The target is a BlaI/MecI/CopY family transcriptional regulator from Spiroplasma, possibly a single domain of it. The binder is a nanobody, numbered sequentially along its chain.

Target: MEQIKILEIINRWGYLNTEQIALLLNKNNATVDTLIRILNNKKLIRVDQLTKKNIYTLSSLGNRKLGKKSKNIRINYNRLGAKLR

Starting nanobody: QVQLQESGGGLVQPGGSLRLSCAASGSIRSIALMGWYRQAPGKQREQVATITDSGTINYADSVKGRFTISRDNAKNTVYLQMNSLKPEDTAVYYCNALYRDSWGNPQVSWGQGTQVTVSS

In silico complex, binder last:
């Protein structure tokens, strides 16, 4: 159920980083990072590394796991501390 | 962007009470969650209490029955009523907020902290 809860909040917010997920689920960052690694190995999330902190979105497979259609996710990298020149 | 300002800390005797406040200001579209955390010297920061915009509340076991979190949405302010204080409650108390900024991005802000000292 923890894995499904993470997919659900990412779907609700569009994208989230580890700290944000941890706050929403009342977990510590290390526990969330472990769960994120599992979800990434299952190809249920995408990892976006263009920011100082990785952000996570649902893959097509992750949305299907929830019984949901994929969404267009707009990310404003300038407001997320992007690694831009 | 969003600033959080804690207040209400201080020195109090065991069994006493304090009320902490944390006001959020800045460009805020919505605040989904606010919370209180604490860190004693030599220890990891730990959750004390959280409250969501829907009113869901969580407390650490060590403070249940003694601490009460509440929220004034009109003022974007969270409160922590701390009763029956013990020396073990001595720590710097931080508030935080998970919010959407004016661009819709999820963001977390932390306050600077306020010292609570419970001592004879």
């Amino acid at each position: 159920m923890e894995q499904i809860k993470i997919l659900e909040i990412i779907n609700r917010w569009g994208y989230l980083n580890t700290e944000q997920i941890a706050l929403l689920l009342n977990k510590n960052n290390a526990t969330v990072d472990t769960l994120i690694r599992i979800l990434n190995n299952k190809k249920l999330i995408r990892v976006d590394q263009l920011t100082k902190k990785n952000i996570y979105t649902l893959s097509s497979l992750g949305n299907r796991k929830l019984g949901k259609k994929s969404k267009n996710i707009r990310i404003n990298y300038n407001r997320l501390g992007a690694k831009l020149r | 962007q969003v600033q959080l300002q804690e207040s209400g800390g201080g020195l109090v005797q065991p069994g006493g009470s304090l009320r902490l406040s944390c006001a959020a200001s800045g460009s805020i579209r919505s605040i989904a969650l606010m919370g209180w955390y604490r860190q004693a010297p030599g220890k990891q920061r730990e959750q004390v209490a959280t409250i969501t915009d829907s009113g869901t509340i969580n407390y650490a076991d060590s403070v249940k029955g003694r601490f009460t979190i509440s929220r004034d949405n009109a003022k974007n302010t969270v409160y922590l009523q701390m009763n029956s204080l013990k020396p073990e409650d001595t720590a710097v108390y931080y508030c935080n907020a998970l919010y959407r900024d004016s661009w819709g991005n999820p963001q977390v802000s932390w306050g600077q902290g306020t010292q609570v000292t419970v001592s004879s």

The site combines the target's helical residues Arg12, Trp13, Glu19, Gln20, Leu23, Leu24, Arg79 and Leu80 with loop residues Tyr15, Leu16, Asn26 and Asn76. All structures and binding outcomes here are computed, not measured. Every change is in the binder, and each variant is compared with the working design, the best so far.

Introducing p.Leu33Val/p.Arg100Leu sharply lowers predicted affinity. Leu33, in CDR1, originally grazes the target's Leu23, while Arg100, in CDR3, lies against its Trp13. The variant cannot be placed reliably, so its contacts offer no explanation.

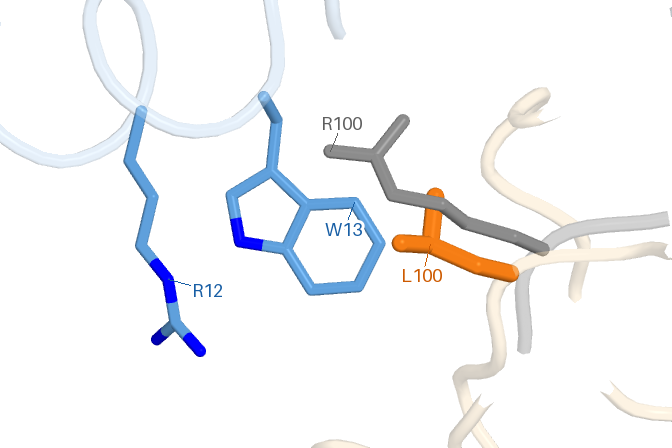
p.Arg100Leu near target Arg12 and Trp13, with the old side chain gray, the new one orange and target residues blue. In every panel, a dashed line is a polar contact in that particular model; the discussion ignores those that don't recur across predictions.

The binder carrying p.Pro106Arg/p.Val108Pro is predicted to fall far short of the working design. In CDR3, Pro106 nestles among the target's Trp13, Tyr15, Leu16 and Gln20, and Val108 covers its Leu23. No dependable pose emerges, perhaps because moving a proline reshapes the loop.

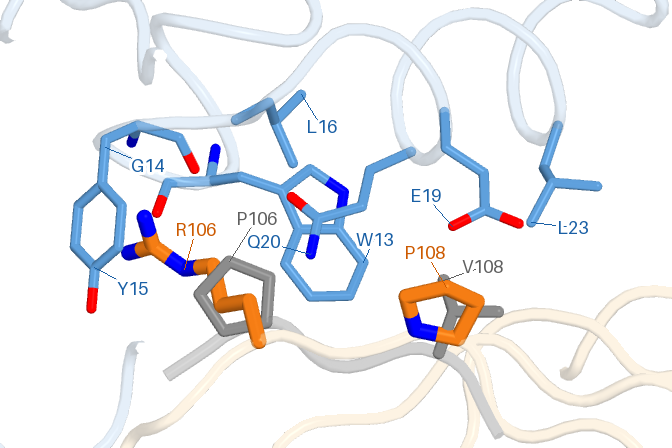
p.Pro106Arg/p.Val108Pro laid onto the earlier design's pose, near target Trp13, Tyr15, Leu16, Gln20 and Leu23.

The CDR3 combination p.Asn96Trp/p.Leu98Val/p.Asn105Ser weakens predicted affinity. Trp96 leans on the target's Leu23, which Asn96 only brushed, and Ser105 keeps the hydrogen bond to its Tyr15. Val98 retains target Trp13 and Leu24 but trades Gln20 for Leu23. The shorter side chain may fit less well, though its effect is not isolated.

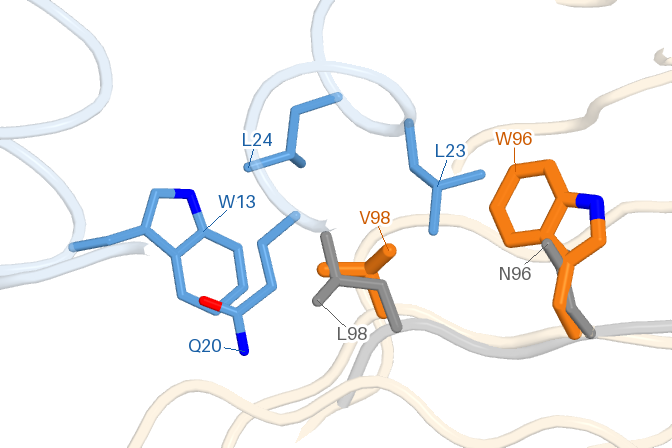
p.Asn96Trp/p.Leu98Val near target Trp13, Gln20, Leu23 and Leu24.

For p.Leu33Thr/p.Tyr99Lys/p.Asn105Ser, the prediction is greatly reduced binding. Leu33 and CDR3's Tyr99 only skim the target's Leu23 and Trp13, respectively, while Asn105 hydrogen-bonds to its Tyr15. With no trustworthy pose for the variant, the cause stays unclear.

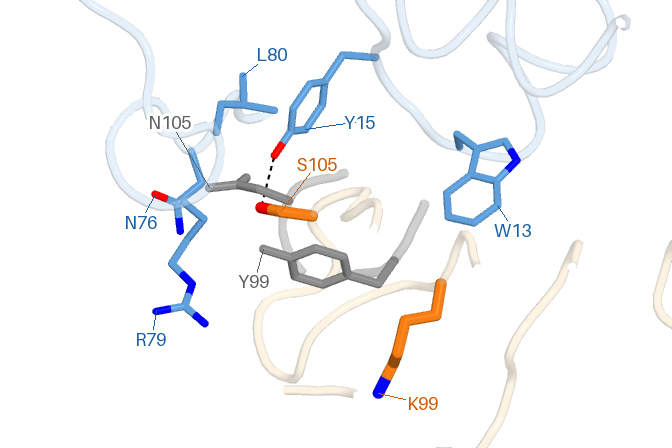
p.Tyr99Lys/p.Asn105Ser near target Trp13, Tyr15 and Arg79.

When p.Leu98Asn is applied, modelled binding weakens drastically. Leu98 sits against the target's Trp13, Gln20 and Leu24, and with asparagine the complex has no reliable arrangement. An amide is similar in size but costly to strip of water, so this largely greasy patch probably needs a hydrophobic partner.

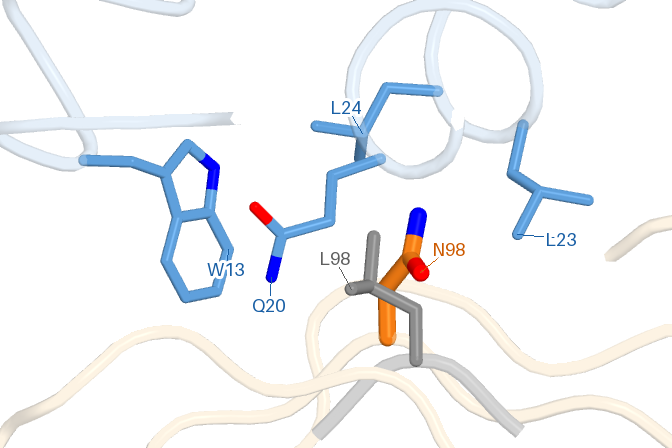
p.Leu98Asn near target Trp13, Gln20, Leu23 and Leu24.

The predicted outcome for p.Trp103Arg/p.Asn105Gly is a large gain, and this becomes the working design. Trp103 rested on the target's Arg79, whereas Arg103 lies near its like-charged Arg74. Gly105 gives up the hydrogen bond to target Tyr15. Neither looks helpful locally, but the binder's Asn58 now hydrogen-bonds to target Asn26, and its Gln107 settles against Arg79. Glycine's flexibility may let CDR3 seat better, although the two changes cannot be separated.

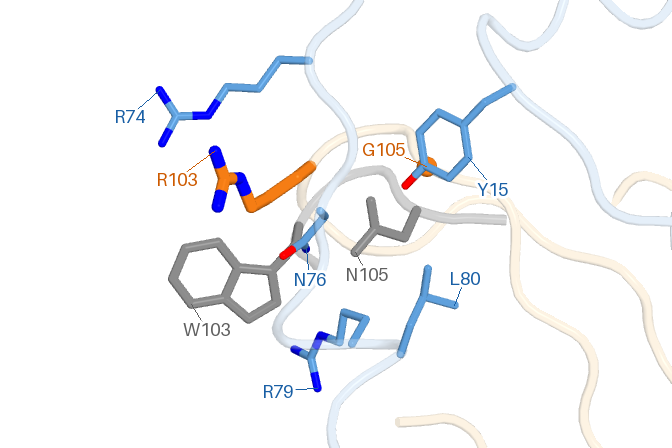
p.Trp103Arg/p.Asn105Gly near target Tyr15, Arg74 and Arg79.

Introducing p.Arg100Trp/p.Arg103Asn/p.Pro106Ile greatly decreases predicted affinity. Trp100 touches the target's Trp13 and Tyr15 but loses arginine's hydrogen bond to the Arg12 backbone. Asn103 makes a backbone hydrogen bond with target Asn76, while Ile106 loses proline's contacts with Tyr15 and Leu16. The losses plausibly outweigh the additions.

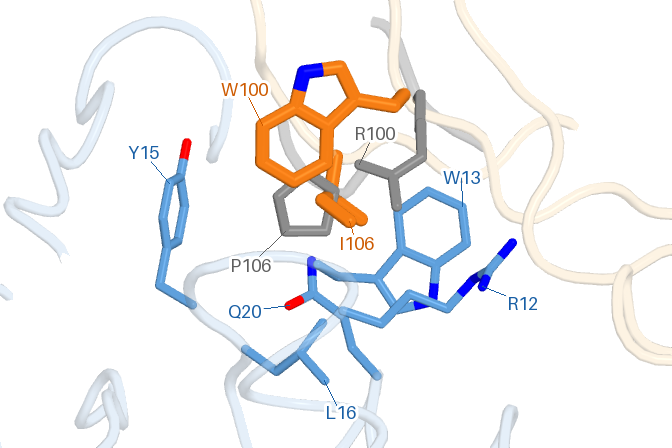
p.Arg100Trp/p.Pro106Ile near target Arg12, Trp13, Tyr15, Leu16 and Gln20.

With p.Pro106Val alone, the binder is predicted to underperform by a wide margin. Valine keeps the backbone hydrogen bond to the target's Gln20 but loses the snug fit among Trp13, Tyr15, Leu16 and Gln20. Hydrophobicity seems insufficient here: proline's ring probably supplies both shape and loop rigidity.

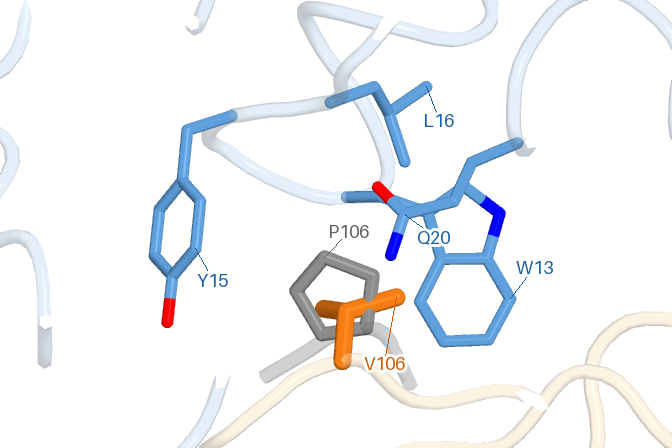
p.Pro106Val near target Trp13, Tyr15, Leu16 and Gln20.

The pair p.Arg103Tyr/p.Gly105Asn severely weakens predicted affinity. Tyr103 lies along the target's Asn76, Asn78 and Arg79, and Asn105 hydrogen-bonds to Tyr15 and the backbone of Asn76 and Asn78. However, binder Asn58 leaves target Asn26, and Arg100 shifts its backbone partner from Arg12 to Trp13. Richer local contacts may come at the expense of overall fit.

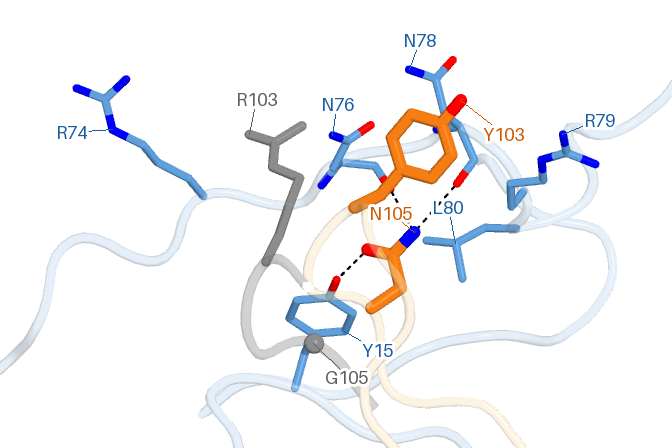
p.Arg103Tyr/p.Gly105Asn near target Tyr15, Asn76, Asn78 and Arg79.

For p.Asp101Glu, the model calls for much poorer binding. Asp101, in CDR3, only grazes the target's Asn76 and Arg79, whereas the longer glutamate forms a salt bridge with Arg79. The contacts do not explain the loss, a reminder that an exposed ion pair guarantees nothing.

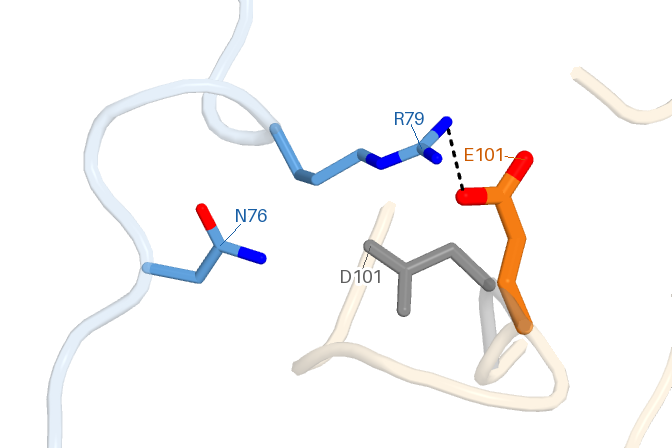
p.Asp101Glu near target Asn76 and Arg79.

When p.Asp101Glu/p.Pro106Tyr is applied, binding is expected to weaken greatly. The complex cannot be modelled with confidence. Glu101 is already unfavorable alone, and tyrosine may be too bulky for proline's niche beside the target's Trp13 and Tyr15.

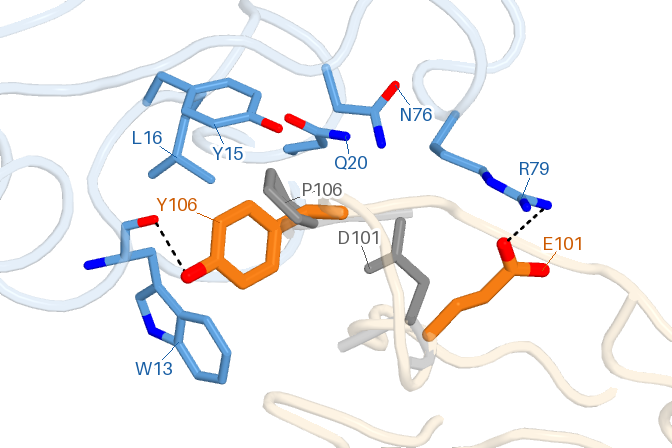
p.Asp101Glu/p.Pro106Tyr near target Trp13, Tyr15, Gln20 and Arg79.

The computed outcome for p.Gly105Tyr is a large loss. Glycine scarcely meets the target's Tyr15, while tyrosine presses against Tyr15 and Asn76 and hydrogen-bonds to Arg74. As with asparagine, added contact brings no benefit, suggesting that the loop needs glycine's small size or backbone freedom.

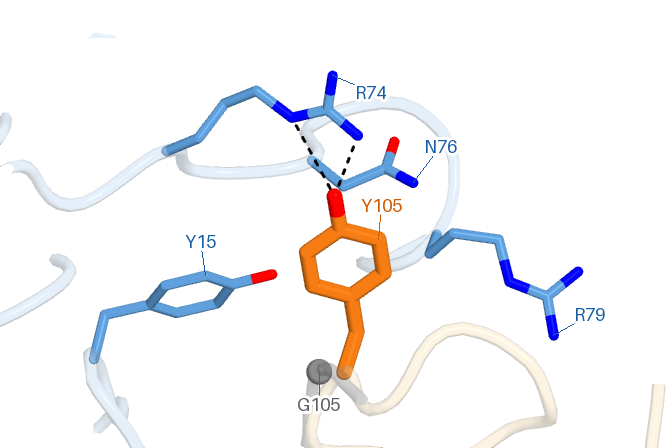
p.Gly105Tyr near target Tyr15, Arg74 and Asn76.

Introducing p.Ala32Ile into CDR1 decreases predicted affinity. Both side chains touch the target's Trp13, but the variant loses the hydrogen bonds from binder Asn58 to target Asn26 and from Arg100 to the Arg12 backbone. The extra bulk may nudge the binder out of position.

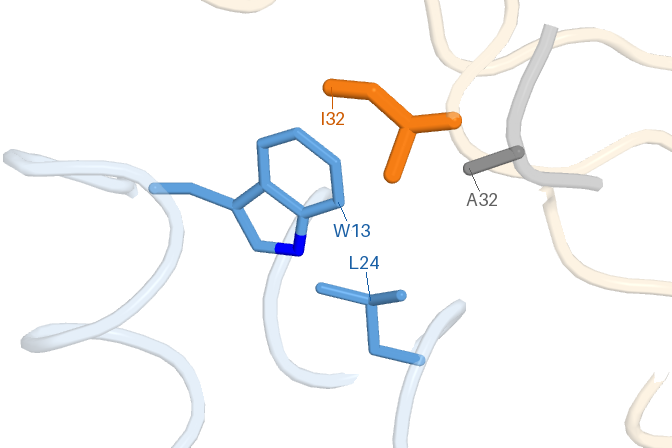
p.Ala32Ile near target Trp13 and Leu24.

The binder carrying p.Gln107Asn is predicted to outperform the working design, and replaces it. Gln107 lay against the target's Arg79, whereas the shorter asparagine just brushes Gln20. No added bond accounts for the gain, though a smaller residue might ease crowding in CDR3.

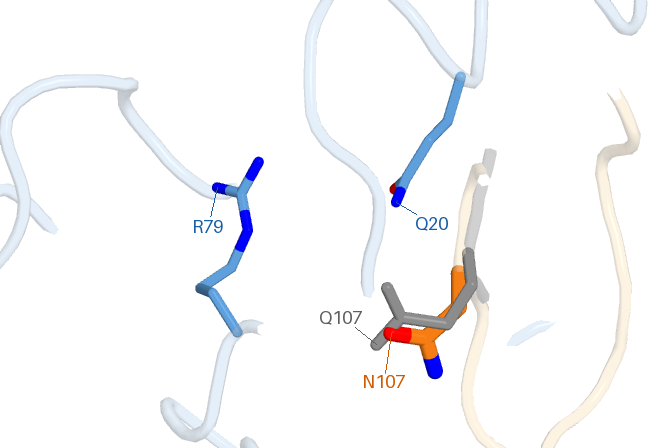
p.Gln107Asn near target Gln20 and Arg79.

The change p.Arg100Ile weakens predicted affinity. Isoleucine keeps contact with the target's Trp13 and removes a positive charge near Arg12, but cannot hydrogen-bond to that residue's backbone. Binder Pro106 also slips away from Trp13 and Gln20. Despite new salt bridges elsewhere, arginine seems the better anchor, offering both a nonpolar stem and a hydrogen-bonding tip.

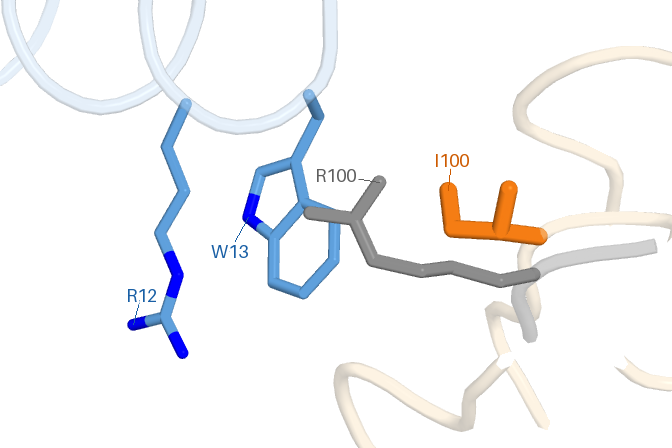
p.Arg100Ile near target Arg12 and Trp13.

For p.Ser30Phe/p.Leu33Ile, the prediction is essentially unchanged binding. Position 30, in CDR1, makes no lasting target contact with either side chain. Ile33 reaches the target's Leu24 as well as Leu23, without a net benefit, and the pair is not kept.

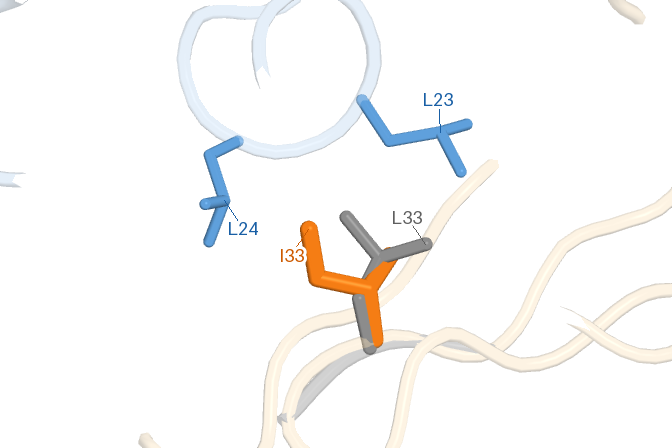
p.Leu33Ile near target Leu23 and Leu24.

When p.Leu33Ile/p.Thr50Gln/p.Ile57Thr is applied, predicted binding strengthens, and all three changes are carried forward. Ile33 again spans the target's Leu23 and Leu24. In CDR2, Thr50 had no steady contact, but the longer Gln50 hydrogen-bonds to the target's Leu23 backbone and rests against Asn26. Position 57 stays off the interface. Gln50 is the likeliest contributor, though it is not tested alone.

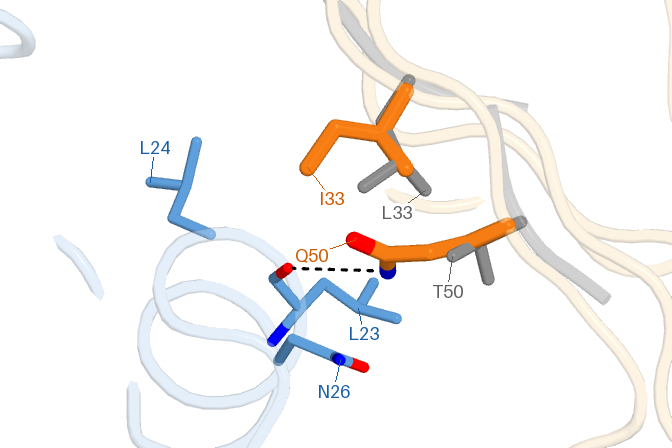
p.Leu33Ile/p.Thr50Gln near target Leu23, Leu24 and Asn26.

The predicted outcome for p.Ser102Asn/p.Pro106Tyr/p.Asn107Trp is a large loss. Ser102 and Asn107 only skim the target's Arg79, with Asn107 also near Gln20, while Pro106 fills its usual niche. The variant has no credible pose, possibly because adjacent aromatic residues overcrowd CDR3.

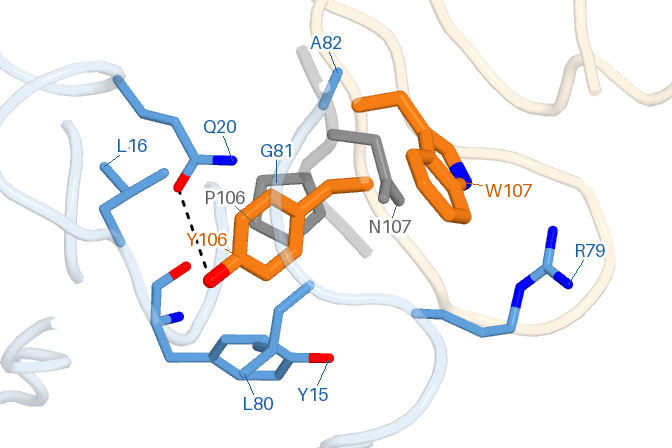
p.Pro106Tyr/p.Asn107Trp near target Tyr15, Leu16, Gln20 and Arg79.

The best design overall carries p.Leu33Ile/p.Thr50Gln/p.Ile57Thr/p.Trp103Arg/p.Asn105Gly/p.Gln107Asn. It is predicted to bind far better than the starting nanobody, with a confidently modelled interface.

Final nanobody: QVQLQESGGGLVQPGGSLRLSCAASGSIRSIAIMGWYRQAPGKQREQVAQITDSGTTNYADSVKGRFTISRDNAKNTVYLQMNSLKPEDTAVYYCNALYRDSRGGPNVSWGQGTQVTVSS

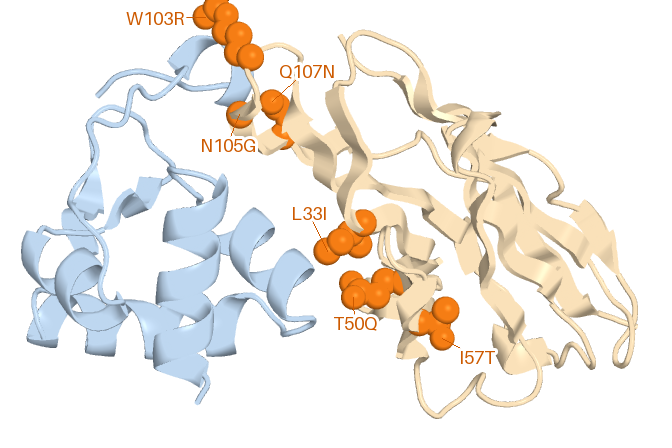
The whole final complex, with the target pale blue, the binder pale orange and side chains that differ from the start as orange spheres.

The predictions favor a closely fitted nonpolar center. Binder Leu98 covers the target's Trp13, Gln20, Leu23 and Leu24, while Pro106 fits among Trp13, Tyr15, Leu16 and Gln20. A small Ala32 beside target Trp13, and aliphatic residues at 33 and 108 over Leu23, complete this patch.

Around it, the favored design places polar groups that reach specific partners. Binder Arg100 hydrogen-bonds to the target's Arg12 backbone, Gln50 to the Leu23 backbone, and framework residues Gln47 and Trp110 to Asn26 and Glu19, respectively. Binder Asn58 also touches target Asn26, and Asp101 pairs with Arg79. Within CDR3, the predictions prefer glycine at 105, alongside Arg103, and the shorter asparagine at 107.

They argue against replacing Pro106, making position 98 polar, swapping Arg100 for a hydrophobic residue, lengthening Asp101, or adding bulk at 32 or 105. Extra contacts near the target's Asn76 and Arg79 repeatedly accompany weaker predicted binding, so judge each change by the fit of the whole interface.